An arginine stands on a strand of the pyridoxamine 5'-phosphate oxidase family protein from Georgenia yuyongxinii, among valines, alanines and prolines. This patch was the site for a 126-residue nanobody. All structures and binding outcomes here were computed, and none came from an assay.

Target sequence: MSIKVEVAELGAAMAEHDFAYLLSPGQERPHVVALVPRLVGGELVLDSPGRSALALAGDHPAVTLVFPPRQASGFTLIVDGVVRAVDAESDSSGVPTLTVVPAHAILHRPAVRTS

Starting nanobody: QVQLVESGGGLVQAGGSLRLSCAASGNFNANRVMGWYRQTPGSQRELVATIELEYGKGAGNTNYVDSVKGRFTISGDNAKNTVYLQMSSLKPEDTAVYYCNLQFKYKDRVLPGDYWGQGTQVTVSS

Predicted structure:
């Protein structure tokens, strides 16, 4: 079961989740890392996403964030987005970041077993 | 957060010229559509001109509202994340606040949400 989430309502949906997996397109397999996205001005800011995710973002800017539910009966929030900025080497002593513009979001419920 | 800073507005006599600039903050690893809108009191914002800025390729397609075709030219400097509106043969009806806009784009689709500058006043005296 999937329910569309408007981008303007993304903050409310994210408030029901603790963290996300960032899925970056890889050559053979997607690269996956767990992180806590921040919503800033309608954009998803990903602090310290790891060297592989930073390197992949240039050629493969289309990414997905998967927020698992807190409870088994809950919905997974899935956000498709596009990396619009990569800050890998800042002189300001900041952490590396990716900035992602959300394009599409859904709430998805896993299949319920009836045993 | 994306910030857009407009400049170049002012007072000019009819028939004159102005050049507006809009600088977008940060480094952009994505395609976007940037452009200019204008608004007079009591009216909705009106599209004036847009330009596509393609990551790694530079400026692409432009679009203009009919009332400014042949008089205004939009251009972009992809390396500076800046777009320009060269306004020539200005008329009193061009008097408005001009706003810069940016929308991110992936392939052929404009992504949800857009970003606005604070606006710059253009006044054309008769």
């Amino acid at each position: 079961m999937s329910i569309k989430v408007e981008v303007a309502e993304l903050g409310a949906a994210m408030a029901e989740h603790d963290f996300a997996y960032l899925l970056s397109p890889g050559q053979e397999r997607p690269h996956v890392v767990a992180l806590v996205p921040r919503l800033v001005g309608g954009e998803l800011v990903l602090d310290s996403p790891g060297r592989s995710a930073l390197a992949l973002a240039g050629d493969h800017p289309a990414v997905t964030l998967v927020f698992p539910p807190r409870q088994a009966s809950g919905f997974t929030l899935i956000v498709d987005g596009v990396v619009r900025a990569v800050d890998a080497e800042s002189d300001s002593s900041g952490v590396p970041t990716l900035t992602v513009v959300p394009a599409h979001a859904i709430l998805h419920r896993p299949a319920v077993r009836t045993s | 957060q994306v910030q857009l800073v407009e400049s170049g507005g002012g007072l000019v006599q009819a028939g004159g010229s102005l050049r507006l600039s809009c600088a977008a903050s940060g480094n952009f690893n994505a395609n976007r559509v940037m452009g200019w809108y204008r608004q007079t009191p009591g009216s909705q914002r009106e599209l004036v001109a847009t330009i596509e800025l393609e990551y790694g390729k530079g400026a692409g397609n432009t679009n203009y509202v009919d009332s400014v075709k042949g008089r205004f030219t939009i251009s972009g400097d992809n390396a500076k994340n800046t777009v320009y509106l060269q306004m020539s043969s200005l008329k009193p009806e061009d008097t408005a606040v001009y706003y810069c806009n940016l929308q991110f784009k992936y392939k052929d689709r404009v992504l949800p949400g857009d970003y606005w500058g604070q606006g710059t006043q253009v006044t054309v005296s008769s």

Numbering runs sequentially along each chain, without an antibody scheme. In the starting model, the binder's CDR1 met the target strand holding that arginine, R84, through N29 and A30. From CDR3, F104, Y106, L111 and P112 covered the neighbouring, mostly nonpolar surface, and Y115 hydrogen-bonded to the target's E43. Every mutation was made in the binder, on the best design so far.

Step 1 made F104H and P112L, and predicted affinity was sharply lowered. F104 had rested against the target's R84 and V101, and P112 against V7 and A103. The variant could not be placed reliably. Histidine is more polar than phenylalanine and leucine lacks proline's backbone restraint, so either could have been responsible.

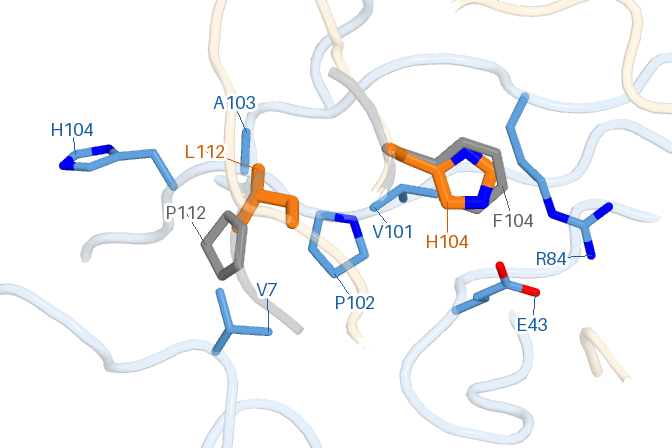
F104H and P112L overlaid on the earlier pose near the target's V7, R84, V101 and A103, with old side chains gray, new ones orange and target residues blue. Here and below, any dashes link polar atoms that lie close in one sampled model; only those that persist from model to model count as bonds in the text.

Following L111I in step 2, predicted binding was greatly reduced. L111 had lain against the target's V82 and V101, whereas the isoleucine variant had no dependable binding position. The two side chains are equally large and similarly hydrophobic, which suggests that shape mattered here.

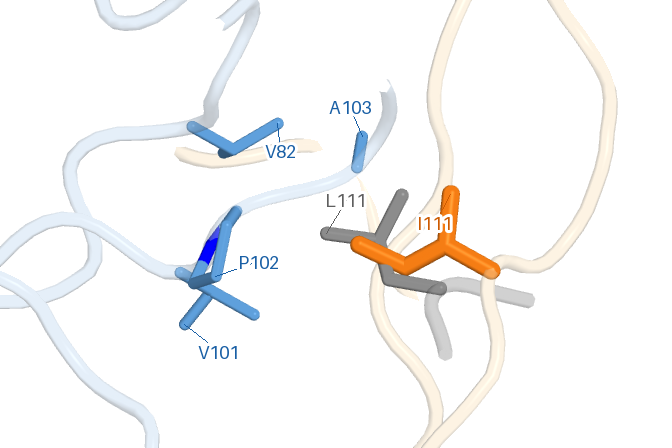
L111I beside the target's V82, V101 and A103.

In step 3, the F104W variant was set against the best design so far, and its modelled binding was far inferior. No trustworthy complex emerged. Tryptophan kept an aromatic face, but its larger ring may have fitted poorly where phenylalanine met the target's R84 and V101.

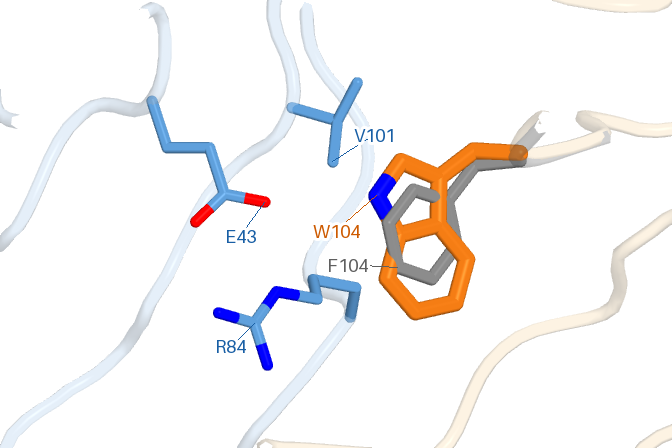
F104W overlaid on the earlier pose near the target's E43, R84 and V101.

Step 4 made N29F, and predicted affinity was neither appreciably raised nor lowered. Phenylalanine kept the backbone-to-backbone hydrogen bond with the target's R84 and widened the contact to take in A57, G58 and V83, but lost asparagine's hydrogen bond to the V86 backbone. Gain and loss may have cancelled, and the mutation was not kept.

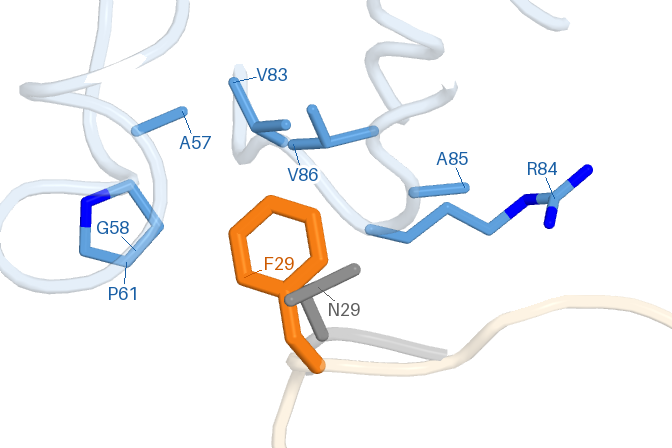
N29F among the target's A57, G58 and V83 to V86.

Following N29L, R32Y and E54I in step 5, predicted binding was enhanced, and all three were carried forward. Leucine also gave up the hydrogen bond to the target's V86, but kept the backbone pairing with R84 and lay along R84, A85 and V86. Binder positions 32 in CDR1 and 54 in CDR2 made no lasting contact before or after, so any effect of theirs was presumably indirect. No single mutation could be credited.

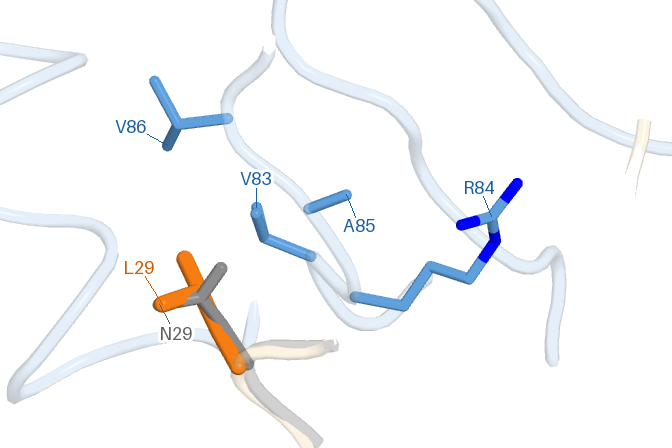
N29L along the target's V83 to V86.

The A30F variant of step 6 was far inferior to the new best design in computed binding. The small CDR1 alanine had sat against the target's R84, and with phenylalanine the nanobody's position became uncertain. A ring probably needed more room than this close approach allowed.

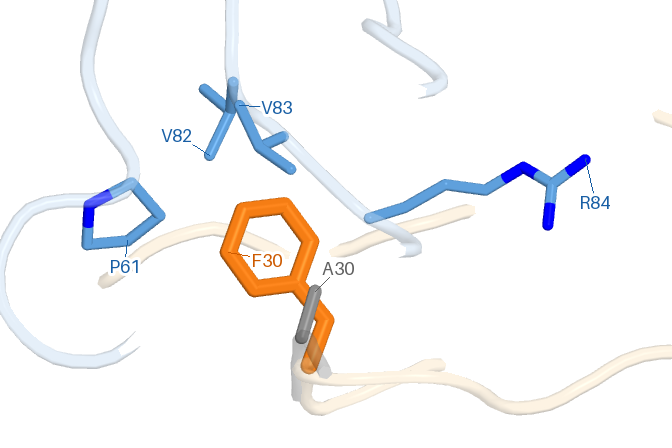
A30F near the target's P61, V82, V83 and R84.

Step 7 made N27Y and Y106M, and expected affinity fell steeply. N27 in CDR1 had only grazed the target's R84 and A85, while Y106 had covered P61, A62 and V82. The variant had no reliable placement. Flexible methionine may have substituted poorly for a flat ring, though the added bulk at 27 could also have interfered.

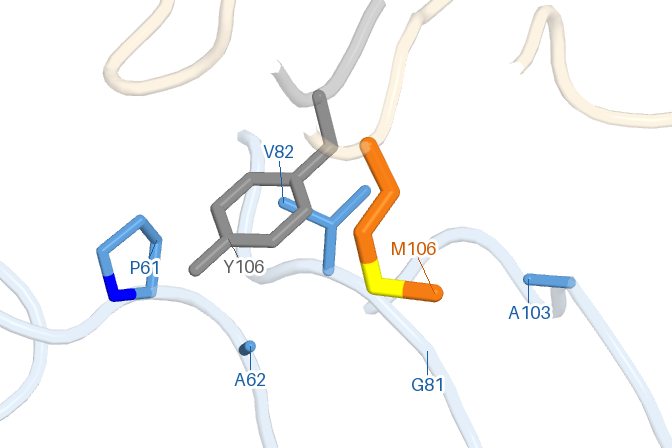
Y106M near the target's P61, A62 and V82.

Following L29Q and P112S in step 8, predicted binding was much reduced. Both put polar side chains where nonpolar ones had met the target, L29 along R84 to V86 and P112 at V7 and A103. No credible complex was modelled. Position 29 had already accommodated polar asparagine, which cast some suspicion on the loss of proline without isolating it.

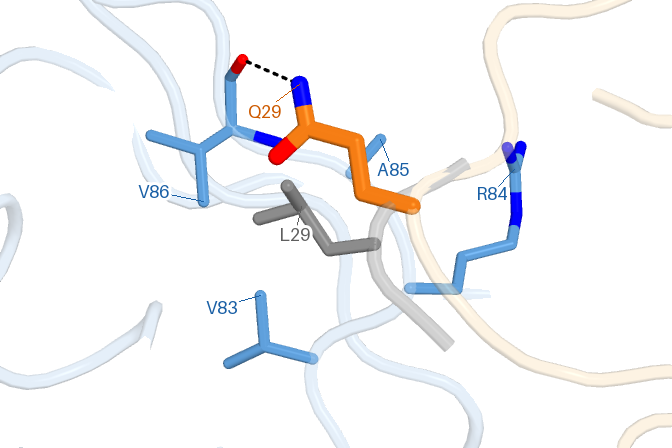
L29Q beside the target's V83 to V86.

In step 9, the variant with Y106K and P112V was far inferior in modelled binding and could not be docked convincingly. Lysine brought a charge to the position facing the target's nonpolar P61, A62 and V82. Valine stayed hydrophobic but lacked the ring that had met V7 and A103. Either could have contributed.

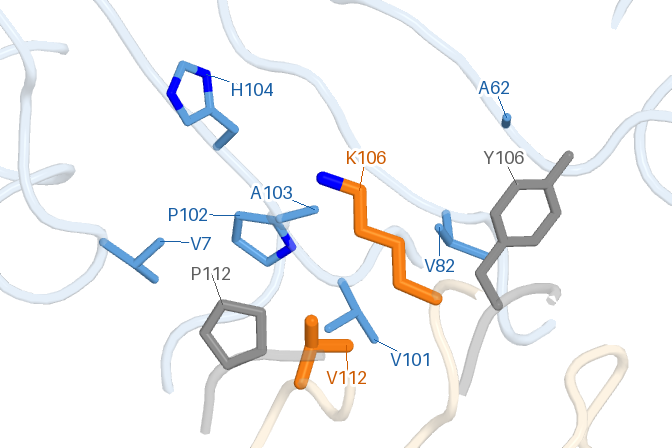
Y106K and P112V overlaid on the earlier pose near the target's V7, A62, V82 and A103.

Step 10 made Y106I and Y115R, and predicted affinity was greatly lowered. Isoleucine removed the ring over the target's P61, A62 and V82, while arginine replaced the tyrosine that touched and hydrogen-bonded to E43. Arginine can in principle form a salt bridge with glutamate, but the model was too uncertain to show one or to apportion the loss.

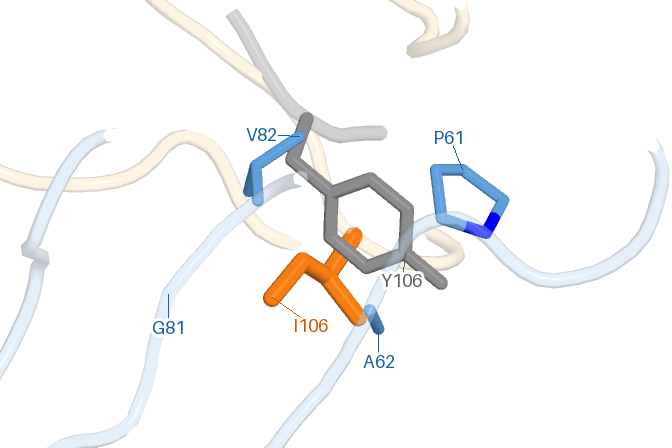
Y106I near the target's P61, A62 and V82.

Following L29T and D114S in step 11, computed binding was enhanced, and both were kept. Threonine preserved the backbone pairing with the target's R84, still touched A85 and V86, and added hydrogen bonds to the backbone of R84 and A85. A short side chain with a hydroxyl suits an exposed strand edge. Position 114 in CDR3 had no persistent contact either way, but losing its charge may also have helped.

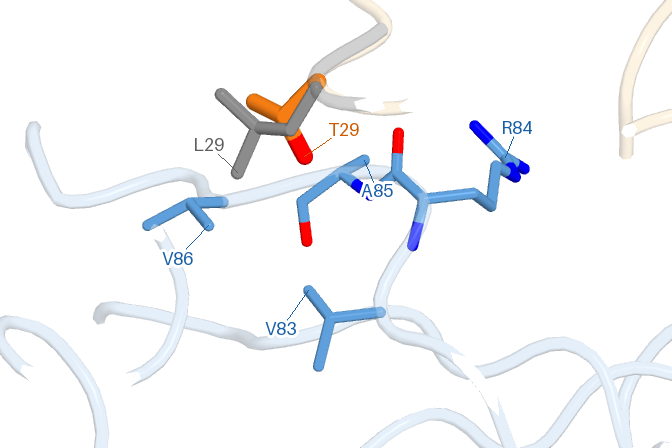
L29T along the target's V83 to V86.

The step 12 variant, with Y106N, L111I and P112V, was far inferior in predicted binding. It altered three CDR3 residues that together had covered the target's P61, A62, V82, V101, V7 and A103, and its position was unresolved. L111I had been costly alone, so the result said little about the other two.

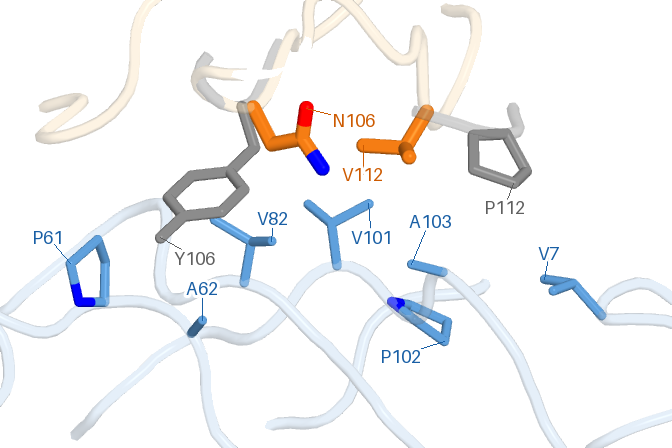
Y106N and P112V overlaid on the earlier pose near the target's V7, P61, A62, V82 and A103.

Step 13 made Y106W, and predicted affinity stayed about level. Tryptophan covered the same target residues as tyrosine, P61, A62 and V82, while the binder's T29 lost its nonpolar contact with A85. This patch apparently accepted a larger ring without rewarding it. Tyrosine was retained.

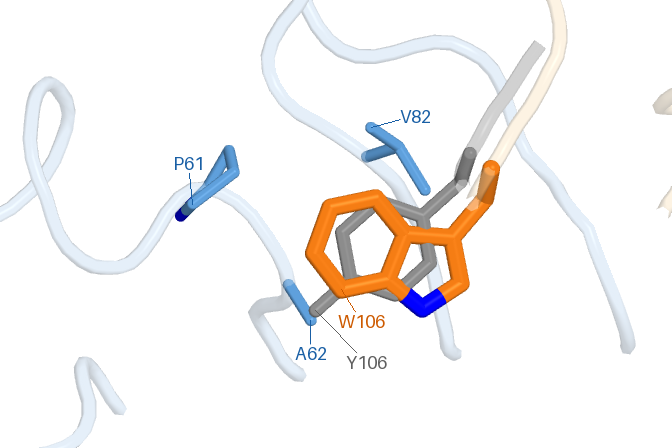
Y106W against the target's P61, A62 and V82.

Following F104E, Y106F and P112W in step 14, modelled binding was heavily reduced, and no dependable complex remained. Glutamate might have paired with the target's R84, but it removed the ring that also touched V101. Tryptophan added much bulk where proline had met V7 and A103. Beside these, the effect of removing the Y106 hydroxyl could not be judged.

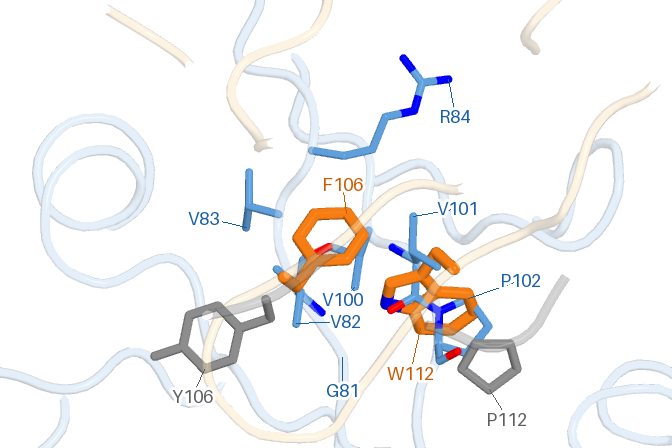
Y106F and P112W overlaid on the earlier pose near the target's V82, R84 and V101.

In step 15, the G113L variant was superior to the best design so far in predicted binding, and it was carried forward. This CDR3 glycine had made no regular contact, whereas leucine reached the target's G42 and V101. The gain probably came from covering additional nonpolar surface, and perhaps from a less flexible loop.

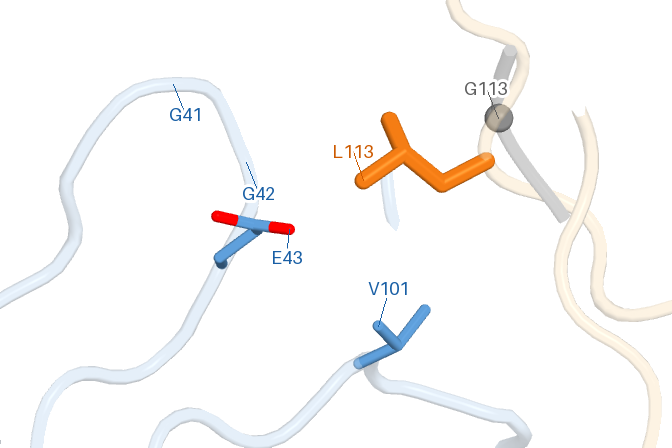
G113L beside the target's G41, G42, E43 and V101.

Step 16 made F104W and L111Y, and expected affinity was sharply lowered. Here the contacts could still be read. W104 met the target's R84 and V101 as phenylalanine had, and Y111 added G81 and P102 to leucine's contacts, by then V82, V101 and A103. These contacts did not explain the loss, although F104W had already fared badly alone.

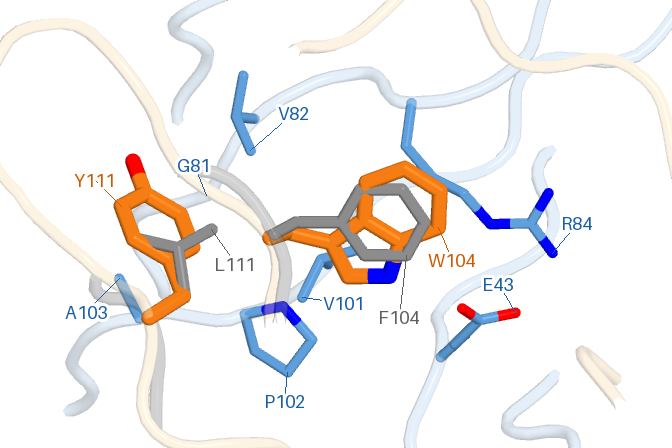
F104W and L111Y near the target's V82, R84, V101 and A103.

Following Y106A in step 17, predicted binding was greatly reduced, and the nanobody no longer had a reliable placement. A methyl group presumably could not cover the target's P61, A62 and V82. Together with the tolerated tryptophan, this suggested a need for a broad side chain.

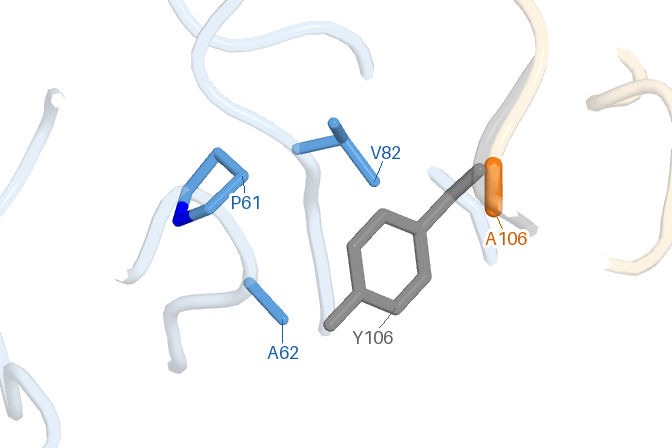
Y106A overlaid on the earlier pose near the target's P61, A62 and V82.

The best design overall came from step 15 and differed from the start by N29T, R32Y, E54I, G113L and D114S. Its predicted binding was far better than the starting nanobody's, and its interface was modelled with confidence.

Final nanobody: QVQLVESGGGLVQAGGSLRLSCAASGNFTANYVMGWYRQTPGSQRELVATIELIYGKGAGNTNYVDSVKGRFTISGDNAKNTVYLQMSSLKPEDTAVYYCNLQFKYKDRVLPLSYWGQGTQVTVSS

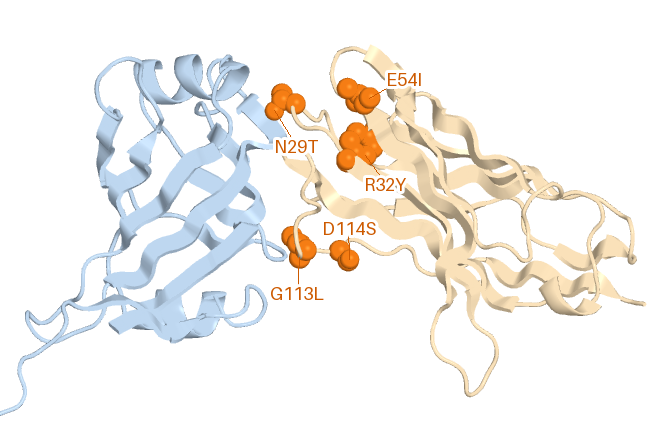
The whole final complex, with the target pale blue, the binder pale orange and side chains that differ from the start as orange spheres.

The predictions favored a binder that surrounded the target's R84 and covered the nonpolar surface beside it. In CDR1, position 29 paired with the R84 backbone and accepted varied side chains. The best design used threonine there, hydrogen-bonded to the backbone of R84 and A85. Position 30 did better with alanine than with a bulky ring. F28 also touched R84, and framework Q1 touched the target's V40, though neither was varied.

In CDR3, the predictions favored phenylalanine at 104 against R84 and V101, tyrosine or tryptophan at 106 over P61, A62 and V82, and leucine at 111 against V82, V101 and A103. Leucine at 113, reaching G42 and V101, gave the only gain traceable to one mutation. P112 at V7 and A103 and Y115 at E43 appeared worth preserving, although they were only ever changed alongside other residues. The clearest things to avoid were more bulk at 30 or 104, isoleucine at 111 and truncation at 106. Even conservative swaps at existing contacts could be costly, and a wider contact area did not by itself improve predicted binding.